# Engineering a nanobody against ribosomal protein bS20

The target was small ribosomal subunit protein bS20 from an Acidobacteriota bacterium.

Target sequence: MANIKSAAKKARRDVKARLRNRGSRSSLKTQLKSFDALILSGNRAEALKLLPAIFGLVDRAQKTGLIHKNAANRKKSRLSIKVKKLK

Starting nanobody, numbered sequentially along the chain: DVQLVESGGGLVQAGGSLRVSCAASGRSIDSLTMGWFRQAPGKEREFVAAISSSGGSTYYADSVKGRFTISRDSAKNTVYLQMNSLKPEDTAVYYCAARLSFDLFSDDEDEGKQYWGQGTQVTVSS

Predicted structure:
């Protein structure tokens, strides 16, 4: 059985790999681009449906160290403000 | 930092076709979600069409679906609205709009900022 340090290091690498694989850079860009288009078109209902998934991606990126906490908070705040401004 | 210039408006007969263009400068349209809005006299500005920054997703108002097509040309940094089967109720000033696309891994303070052109007049005669 791997020692605790080896298992912890592997776990961090596995989470990072899963984030990249599940939401690959291209796939993440596609979801975010759809969100931007929904905001531009004023489709509040569909934008609201996507918002939790986008927040999950931001939170996972923060927890795995891909983006800093302050950047993650700023992105979530900007997203919330934009959706709230939709009528 | 993003400037939008519409062109191609004019007078056209009902049932006719017209293409309007929106040339963007300051940023590549690959980082912009682009769209068209219109405002008829005495009415509020309304959404017409949008295209994602990748070009893979398009969105249309119900009133124009099947008649209007939004497209883009990255080499010319330009977005188009092809308007077919035009009706008098399509008469309006058409505005190009752009939104700086959200990028999870970019920290651009202008993300989500929205930009507008000056508009181009489209008049559909009966």
């Amino acid at each position: 059985m791997a020692n605790i340090k080896s298992a912890a290091k592997k776990a961090r690498r596995d989470v990072k790999a899963r984030l990249r694989n599940r939401g690959s850079r291209s796939s993440l860009k596609t979801q975010l681009k759809s969100f931007d288009a929904l905001i531009l078109s004023g489709n509040r209902a569909e934008a609201l449906k996507l918002l939790p998934a986008i927040f999950g991606l931001v939170d996972r990126a923060q927890k795995t160290g891909l983006i800093h906490k302050n950047a993650a908070n700023r992105k979530k705040s900007r997203l919330s403000i934009k959706v709230k401004k939709l009528k | 930092d993003v400037q939008l210039v519409e062109s191609g408006g004019g007078l056209v007969q009902a049932g006719g076709s017209l293409r309007v263009s929106c040339a963007a400068s300051g940023r590549s349209i690959d980082s912009l979600t682009m769209g068209w809005f219109r405002q008829a006299p005495g009415k509020e500005r309304e959404f017409v069409a949008a295209i994602s920054s990748s070009g893979g997703s398009t969105y249309y108002a119900d009133s124009v679906k099947g008649r209007f097509t939004i497209s883009r040309d990255s080499a010319k940094n330009t977005v188009y609205l092809q308007m077919n089967s035009l009706k008098p109720e399509d008469t309006a000033v058409y505005y190009c709009a752009a939104r700086l696309s959200f990028d999870l891994f970019s920290d651009d303070e202008d993300e989500g900022k929205q930009y507008w052109g000056q508009g181009t007049q489209v008049t559909v005669s009966s």

All structures were computed models, and all binding outcomes were predicted from them rather than measured.

## Round 1: S101G

Applied to the starting nanobody, S101G was predicted to leave binding about the same. In the binder's third complementarity-determining region (CDR3), S101 only grazed target D36, and glycine did likewise. The serine side chain seemed to contribute little, and the swap was not kept.

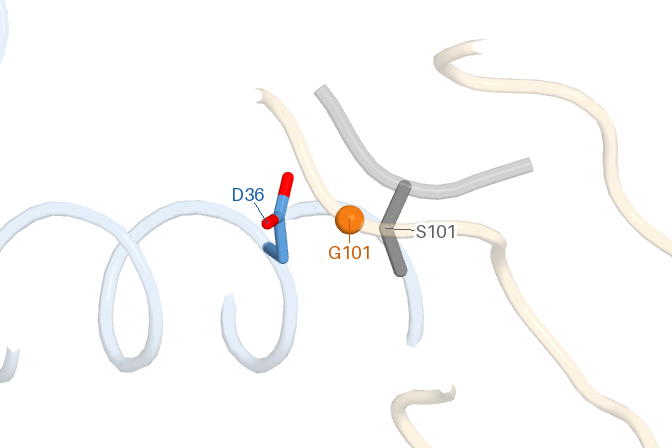
S101G beside target D36, with the old side chain in gray, the new residue in orange and the target in blue. Only one of the repeated predictions is pictured each time, with dashes for its possible hydrogen bonds; the text follows the consensus of the predictions, so the two can differ.

## Round 2: T33D

In this binder, T33D sharply reduced predicted binding. T33, in CDR1, had rested against D36, A37 and L40 on a target helix, but the aspartate variant could not be placed reliably on the target. A negative charge probably fitted poorly between another aspartate and a nonpolar leucine.

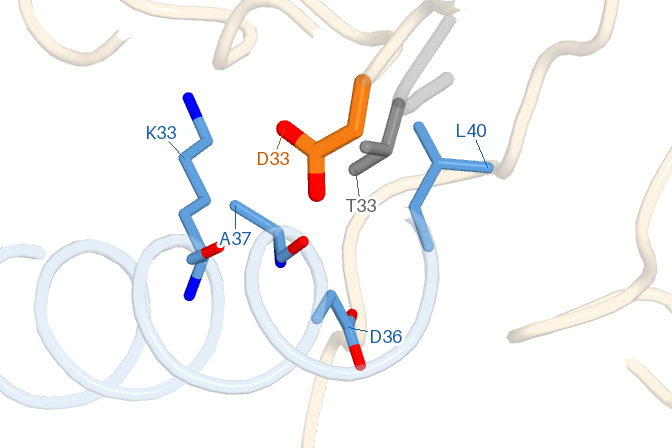
T33D with target K33, D36, A37 and L40.

## Round 3: T33P and R99E

When T33P and R99E were applied together, predicted binding went down. R99, in CDR3, had formed a salt bridge with target D36 and lain against I39, L40 and K82, beside the patch covered by binder T33. The variant had no dependable bound arrangement. Glutamate may have repelled target D36, or proline may have distorted CDR1, but their effects could not be separated.

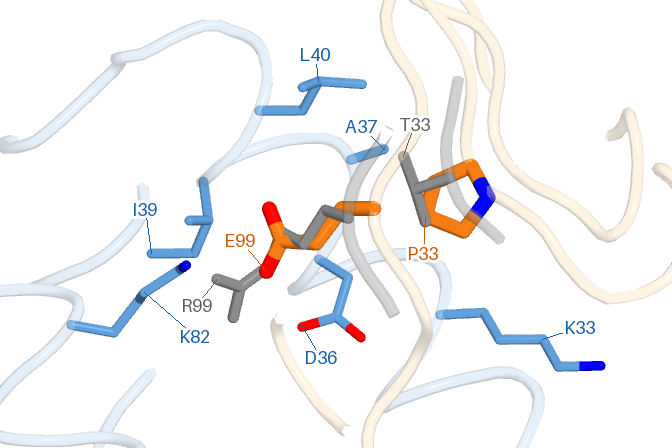
T33P and R99E with target K33, D36, A37, I39, L40 and K82.

## Round 4: T33Y

For the T33Y variant, the computed strength of binding shrank greatly. Threonine's fit against target D36, A37 and L40 gave way to an uncertain placement of the whole binder. Tyrosine carries no charge, so the result suggested that this site also limited side-chain size.

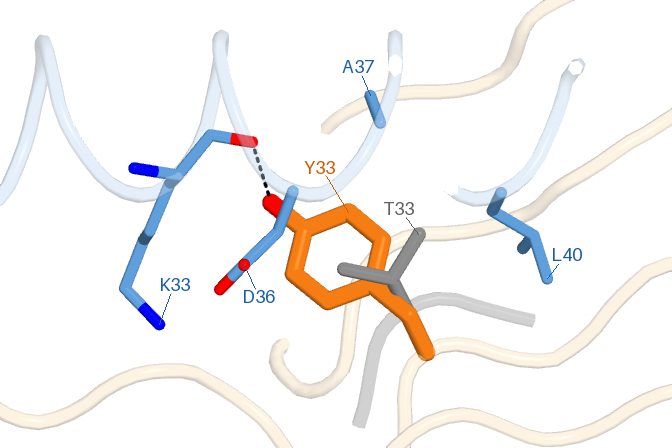
T33Y with target K33, D36, A37 and L40.

## Round 5: Q114V

With the starting design still the baseline, Q114V kept predicted affinity about level. Q114, near the end of CDR3, had leaned on target L40, which the shorter valine scarcely reached. That contact appeared dispensable, perhaps because binder T33, F37 and R99 also met the same leucine. Glutamine was retained.

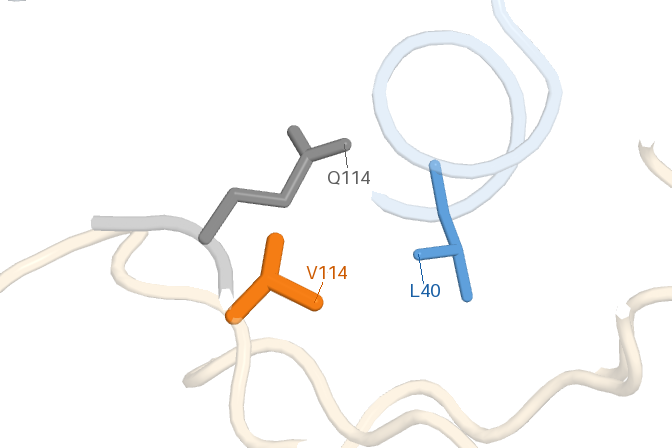
Q114V beside target L40.

## Round 6: S54N and A97K

Applied to the starting design, S54N and A97K were predicted to favor binding. At the base of CDR3, A97 had hardly reached target L40, whereas the longer lysine lay against it and hydrogen-bonded to its backbone. In CDR2, N54 kept serine's contact with target K33, which also gained a contact from binder S52 and a hydrogen bond from binder S53.

Either swap could have supplied the benefit. Both were carried forward in the best design so far.

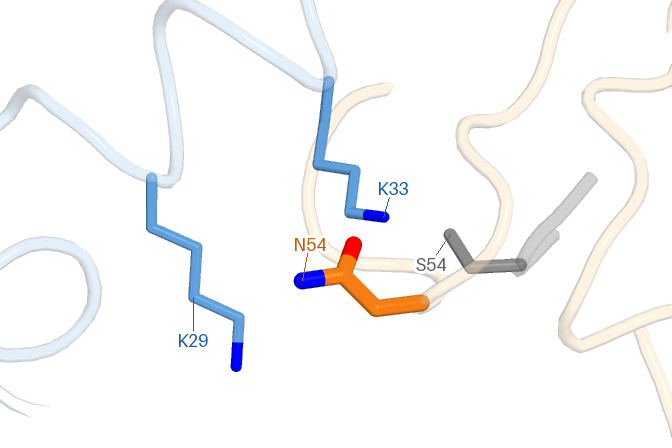
S54N with target K29 and K33.

## Round 7: F105S

In this binder, F105S did not appreciably alter predicted binding. The CDR3 phenylalanine had touched target K16, L19, R20 and L66, while serine found no lasting partner. Binder L104 picked up target L32, which may have compensated, or the ring's contacts may have been worth little. The swap was not adopted.

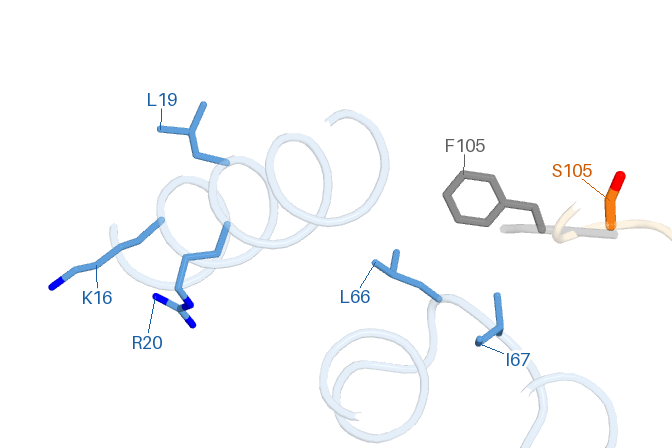
F105S with target K16, L19, R20, L66 and I67.

## Round 8: T33W and D107Y

When T33W and D107Y were introduced, predicted binding fell steeply. Binder T33 had fitted against target D36, A37 and L40, and D107 in CDR3 had formed a salt bridge with target R74. No trustworthy complex emerged for the variant. Crowding by tryptophan would agree with round 4, although losing the aspartate's charge could also have mattered.

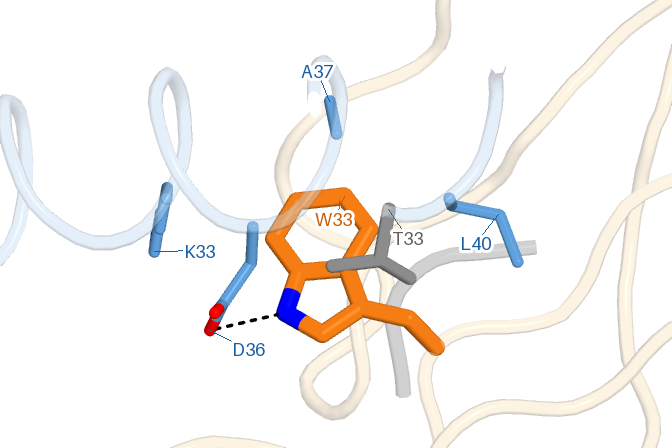
T33W with target K33, D36, A37 and L40.

## Round 9: S57G and S101L

For the variant with S57G and S101L, modelled binding weakened. Glycine removed the hydrogen bond from S57 in CDR2 to target S34. Leucine pressed against target K33 and D36, where S101 had only brushed D36, but binder S52 and S53 lost their hold on K33. The added bulk may have displaced useful CDR2 contacts, though neither swap was tested alone.

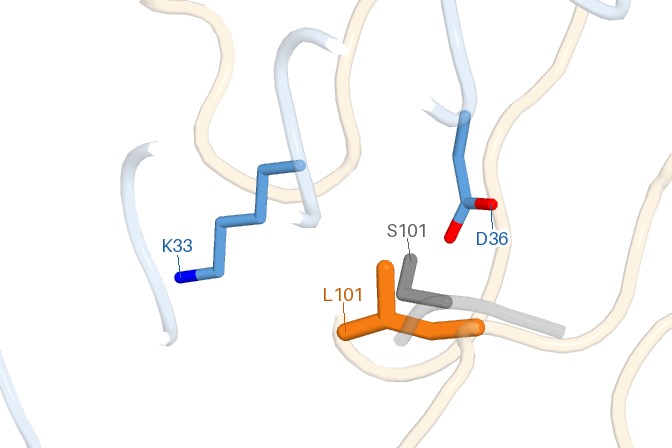
S101L with target K33 and D36.

## Round 10: N54D and E109L

Relative to the best design so far, N54D and E109L held predicted affinity near baseline. Binder D54 preserved the contact with target K33 and added a salt bridge to it, while CDR3 position 109 only skimmed target R78 before and after. Elsewhere, binder D107 lost its salt bridge with target R74, possibly cancelling the gain. Neither swap was kept.

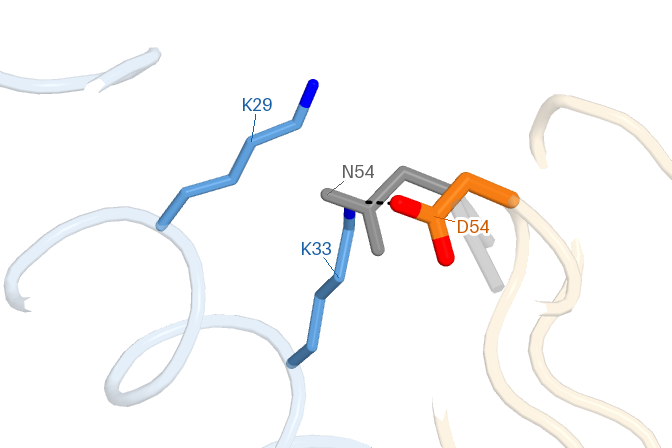
N54D with target K29 and K33.

## Round 11: G112D

Applied to the best design so far, G112D strongly favored predicted binding. The CDR3 glycine had made marginal contact with target K82, and aspartate made similarly faint contact with R78 and K82. Binder R99 even lost its salt bridge to target D36.

These contacts did not explain so large a gain. Longer-range attraction between the new negative charge and the two basic target residues was one possibility. D112 was carried forward with N54 and K97.

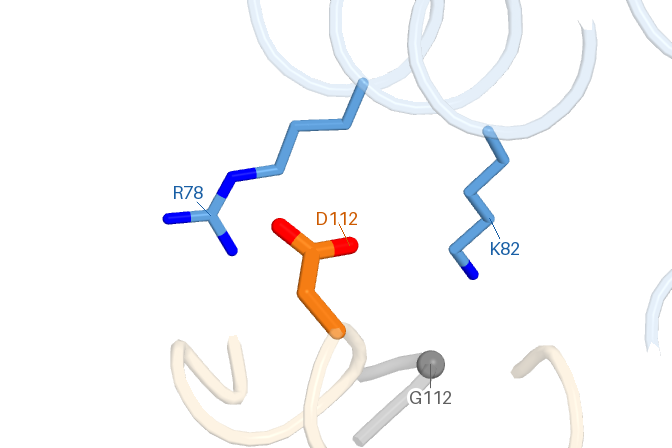
G112D with target R78 and K82.

## Round 12: T33A and D112F

In this binder, T33A with D112F reduced expected binding. Alanine still met target D36 but no longer covered A37 and L40. F112 lay against target K82, yet removed the negative charge near R78 and K82.

Binder R99 regained its bridge to target D36 while leaving I39, binder Y59 hydrogen-bonded to the backbone of target S34, and binder L104 reached target I67. The new contacts apparently could not offset the smaller side chain, the lost charge, or both.

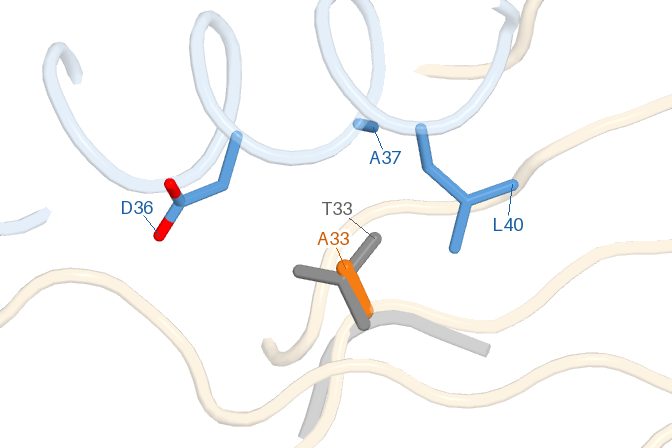
T33A with target D36, A37 and L40.

## Round 13: Y59W and D107W

When Y59W and D107W were applied, predicted binding dropped sharply. In CDR2, position 59 shifted from target A37 and L38 to S34 and A37. Position 107 exchanged its salt bridge with target R74 for a glancing contact with A71.

Binder N54, S57 and E111 also lost interactions with target K33, S34 and R78, respectively, although binder R99 bridged to target D36 and binder F105 reached target K16. One or both bulky rings probably disturbed the wider fit.

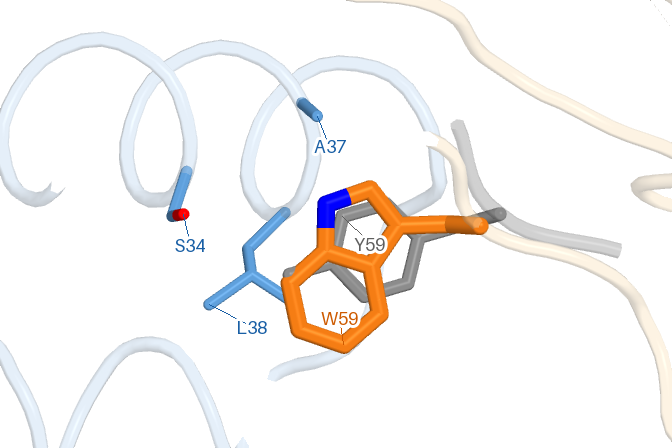
Y59W with target S34, A37 and L38.

## Round 14: A98S and F102Y

For the variant with A98S and F102Y, both in CDR3, computed binding strength declined. Position 98 stayed at the fringe of target L40. Y102 kept the backbone hydrogen bond to target D36 and contact with L32 and L79, but traded I54 and K75 for K82.

Binder K97, D103 and D107 lost contacts with target L40, K75 and R74, respectively, while binder D108 gained a salt bridge to target R78. Tyrosine's hydroxyl may have suited the largely nonpolar site poorly, but its effect was not isolated.

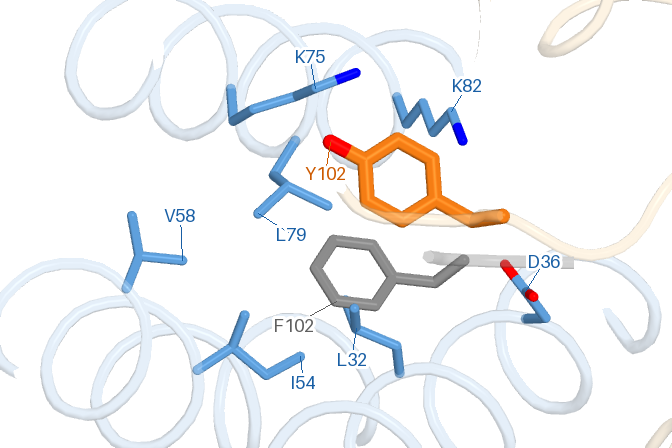
F102Y with target L32, D36, I54, V58, K75, L79 and K82.

## Round 15: S101T and S106P

With the best design so far as the baseline, S101T and S106P greatly lowered predicted affinity. T101 remained peripheral, lightly touching target K33 as well as D36. Further along CDR3, proline met target I67 and A71, but the backbone hydrogen bond from binder S106 to target K75 disappeared. Proline restricts the backbone and lacks an amide hydrogen, which made it a plausible, though unproven, cause.

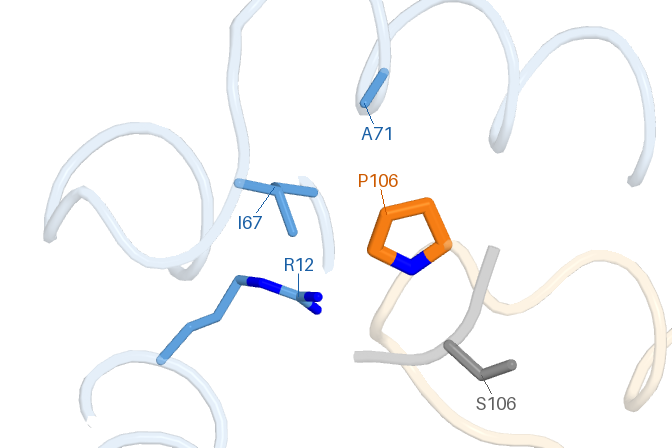
S106P with target R12, I67 and A71.

## Round 16: T33H

Applied to the best design so far, T33H was predicted to disfavor binding heavily. Where threonine had nestled against target D36, A37 and L40, histidine yielded no convincing bound model. As with tyrosine, a ring seemed too large for this site, even in a binder improved elsewhere.

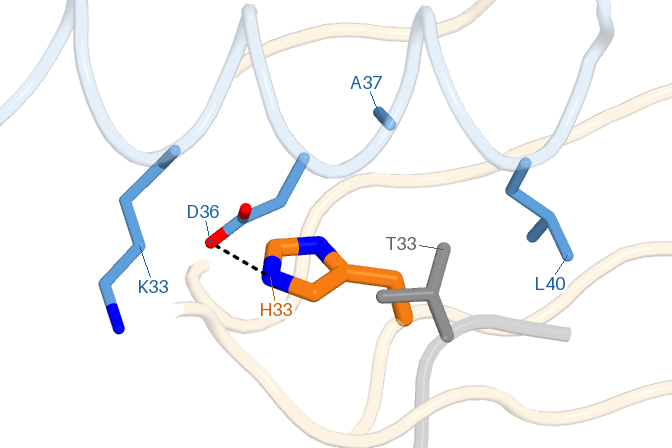
T33H with target K33, D36, A37 and L40.

## Round 17: D103K and S106G

In this binder, the CDR3 swaps D103K and S106G reduced modelled binding. Both original residues had made backbone hydrogen bonds to target K75, and K103 kept its bond while G106 did not. Binder D107 lost its salt bridge to target R74 as binder D108 formed bridges to R74 and K75. A positive charge near this basic surface, a more flexible loop, or both could have accounted for the decline.

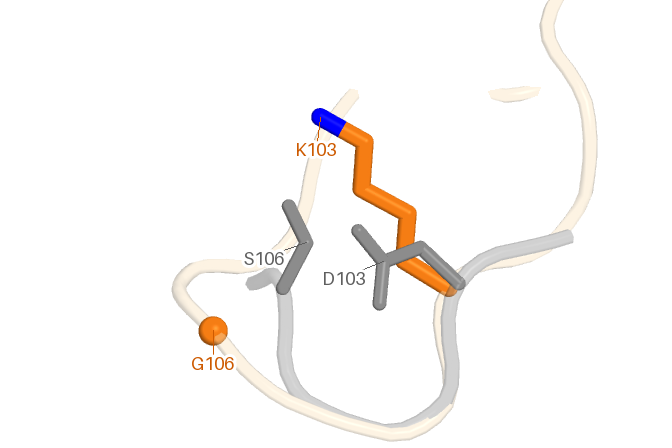
Close-up of the binder swaps D103K and S106G.

## Round 18: Y59L and S101A

When Y59L and S101A were applied, predicted binding went up. Leucine covered target A37 and L38 as tyrosine had, and alanine, like serine, only grazed target D36. Framework residue F37 of the binder gained contact with target S41, while binder T33 lost target A37.

Leucine may have matched the small nonpolar patch better, but the contacts offered no clear explanation and neither swap was isolated. Both joined the best design so far.

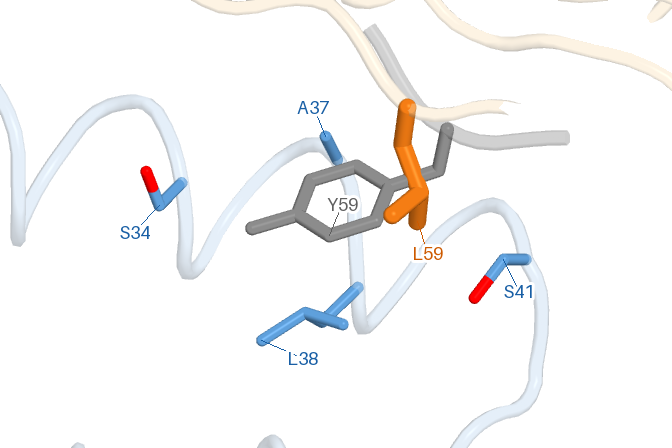
Y59L with target S34, A37, L38 and S41.

## Round 19: F102V

For the F102V variant, predicted binding persisted at about the same strength. Valine kept the backbone hydrogen bond to target D36 and contact with L32 and L79, and rested on F35 and D36 in place of I54 and K75. Binder E111 gained a backbone hydrogen bond to target K82, while binder L104 left target V58 and A61. An aromatic ring therefore seemed unnecessary here, but with no clear gain, F102 stayed.

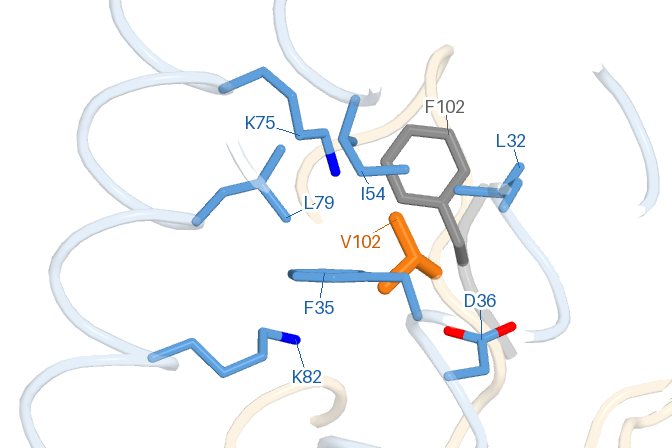
F102V with target L32, F35, D36, I54, K75, L79 and K82.

## The final design

The best design overall came from round 18 and carried S54N, Y59L, A97K, S101A and G112D. It was predicted to bind far better than the starting nanobody, and its interface was modelled with confidence.

Final sequence: DVQLVESGGGLVQAGGSLRVSCAASGRSIDSLTMGWFRQAPGKEREFVAAISSNGGSTLYADSVKGRFTISRDSAKNTVYLQMNSLKPEDTAVYYCKARLAFDLFSDDEDEDKQYWGQGTQVTVSS

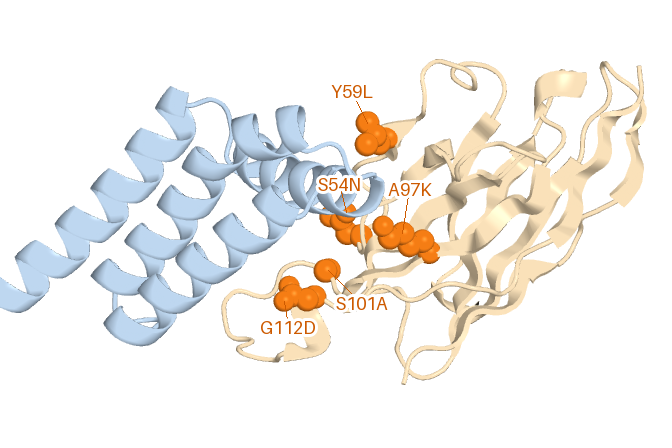
The final complex, with the target in pale blue, the binder in pale orange and side chains that differ from the start as orange spheres.

## What this target wanted from a binder

The predictions favored a close fit along the target helix from K33 to S41. Binder position 33 did best with compact, neutral threonine, and every variant that replaced it fared worse. In the best design, small polar CDR2 residues surrounded target K33, binder L59 covered target A37 and L38, and binder F37, K97 and R99 gathered around target L40. The evidence for N54, L59, K97 and A101 came only from paired swaps.

In CDR3, the predictions favored a nonpolar side chain at 102, either phenylalanine or valine, against target L32 and L79. They also favored backbone hydrogen bonds from binder 103 and 106 to target K75, and acidic residues at binder 107, 111 and 112 facing target R74, K75, R78 and K82. Aspartate at 112 had the clearest individual support, whereas 105 and 114 tolerated the smaller residues tried.

The clearest things to avoid were a ring or a negative charge at binder position 33. Paired swaps also argued, less directly, against aromatics at 107 or 112, tryptophan at 59, tyrosine at 102, proline or glycine at 106, larger residues at 101, and charge reversal at 99 or 103.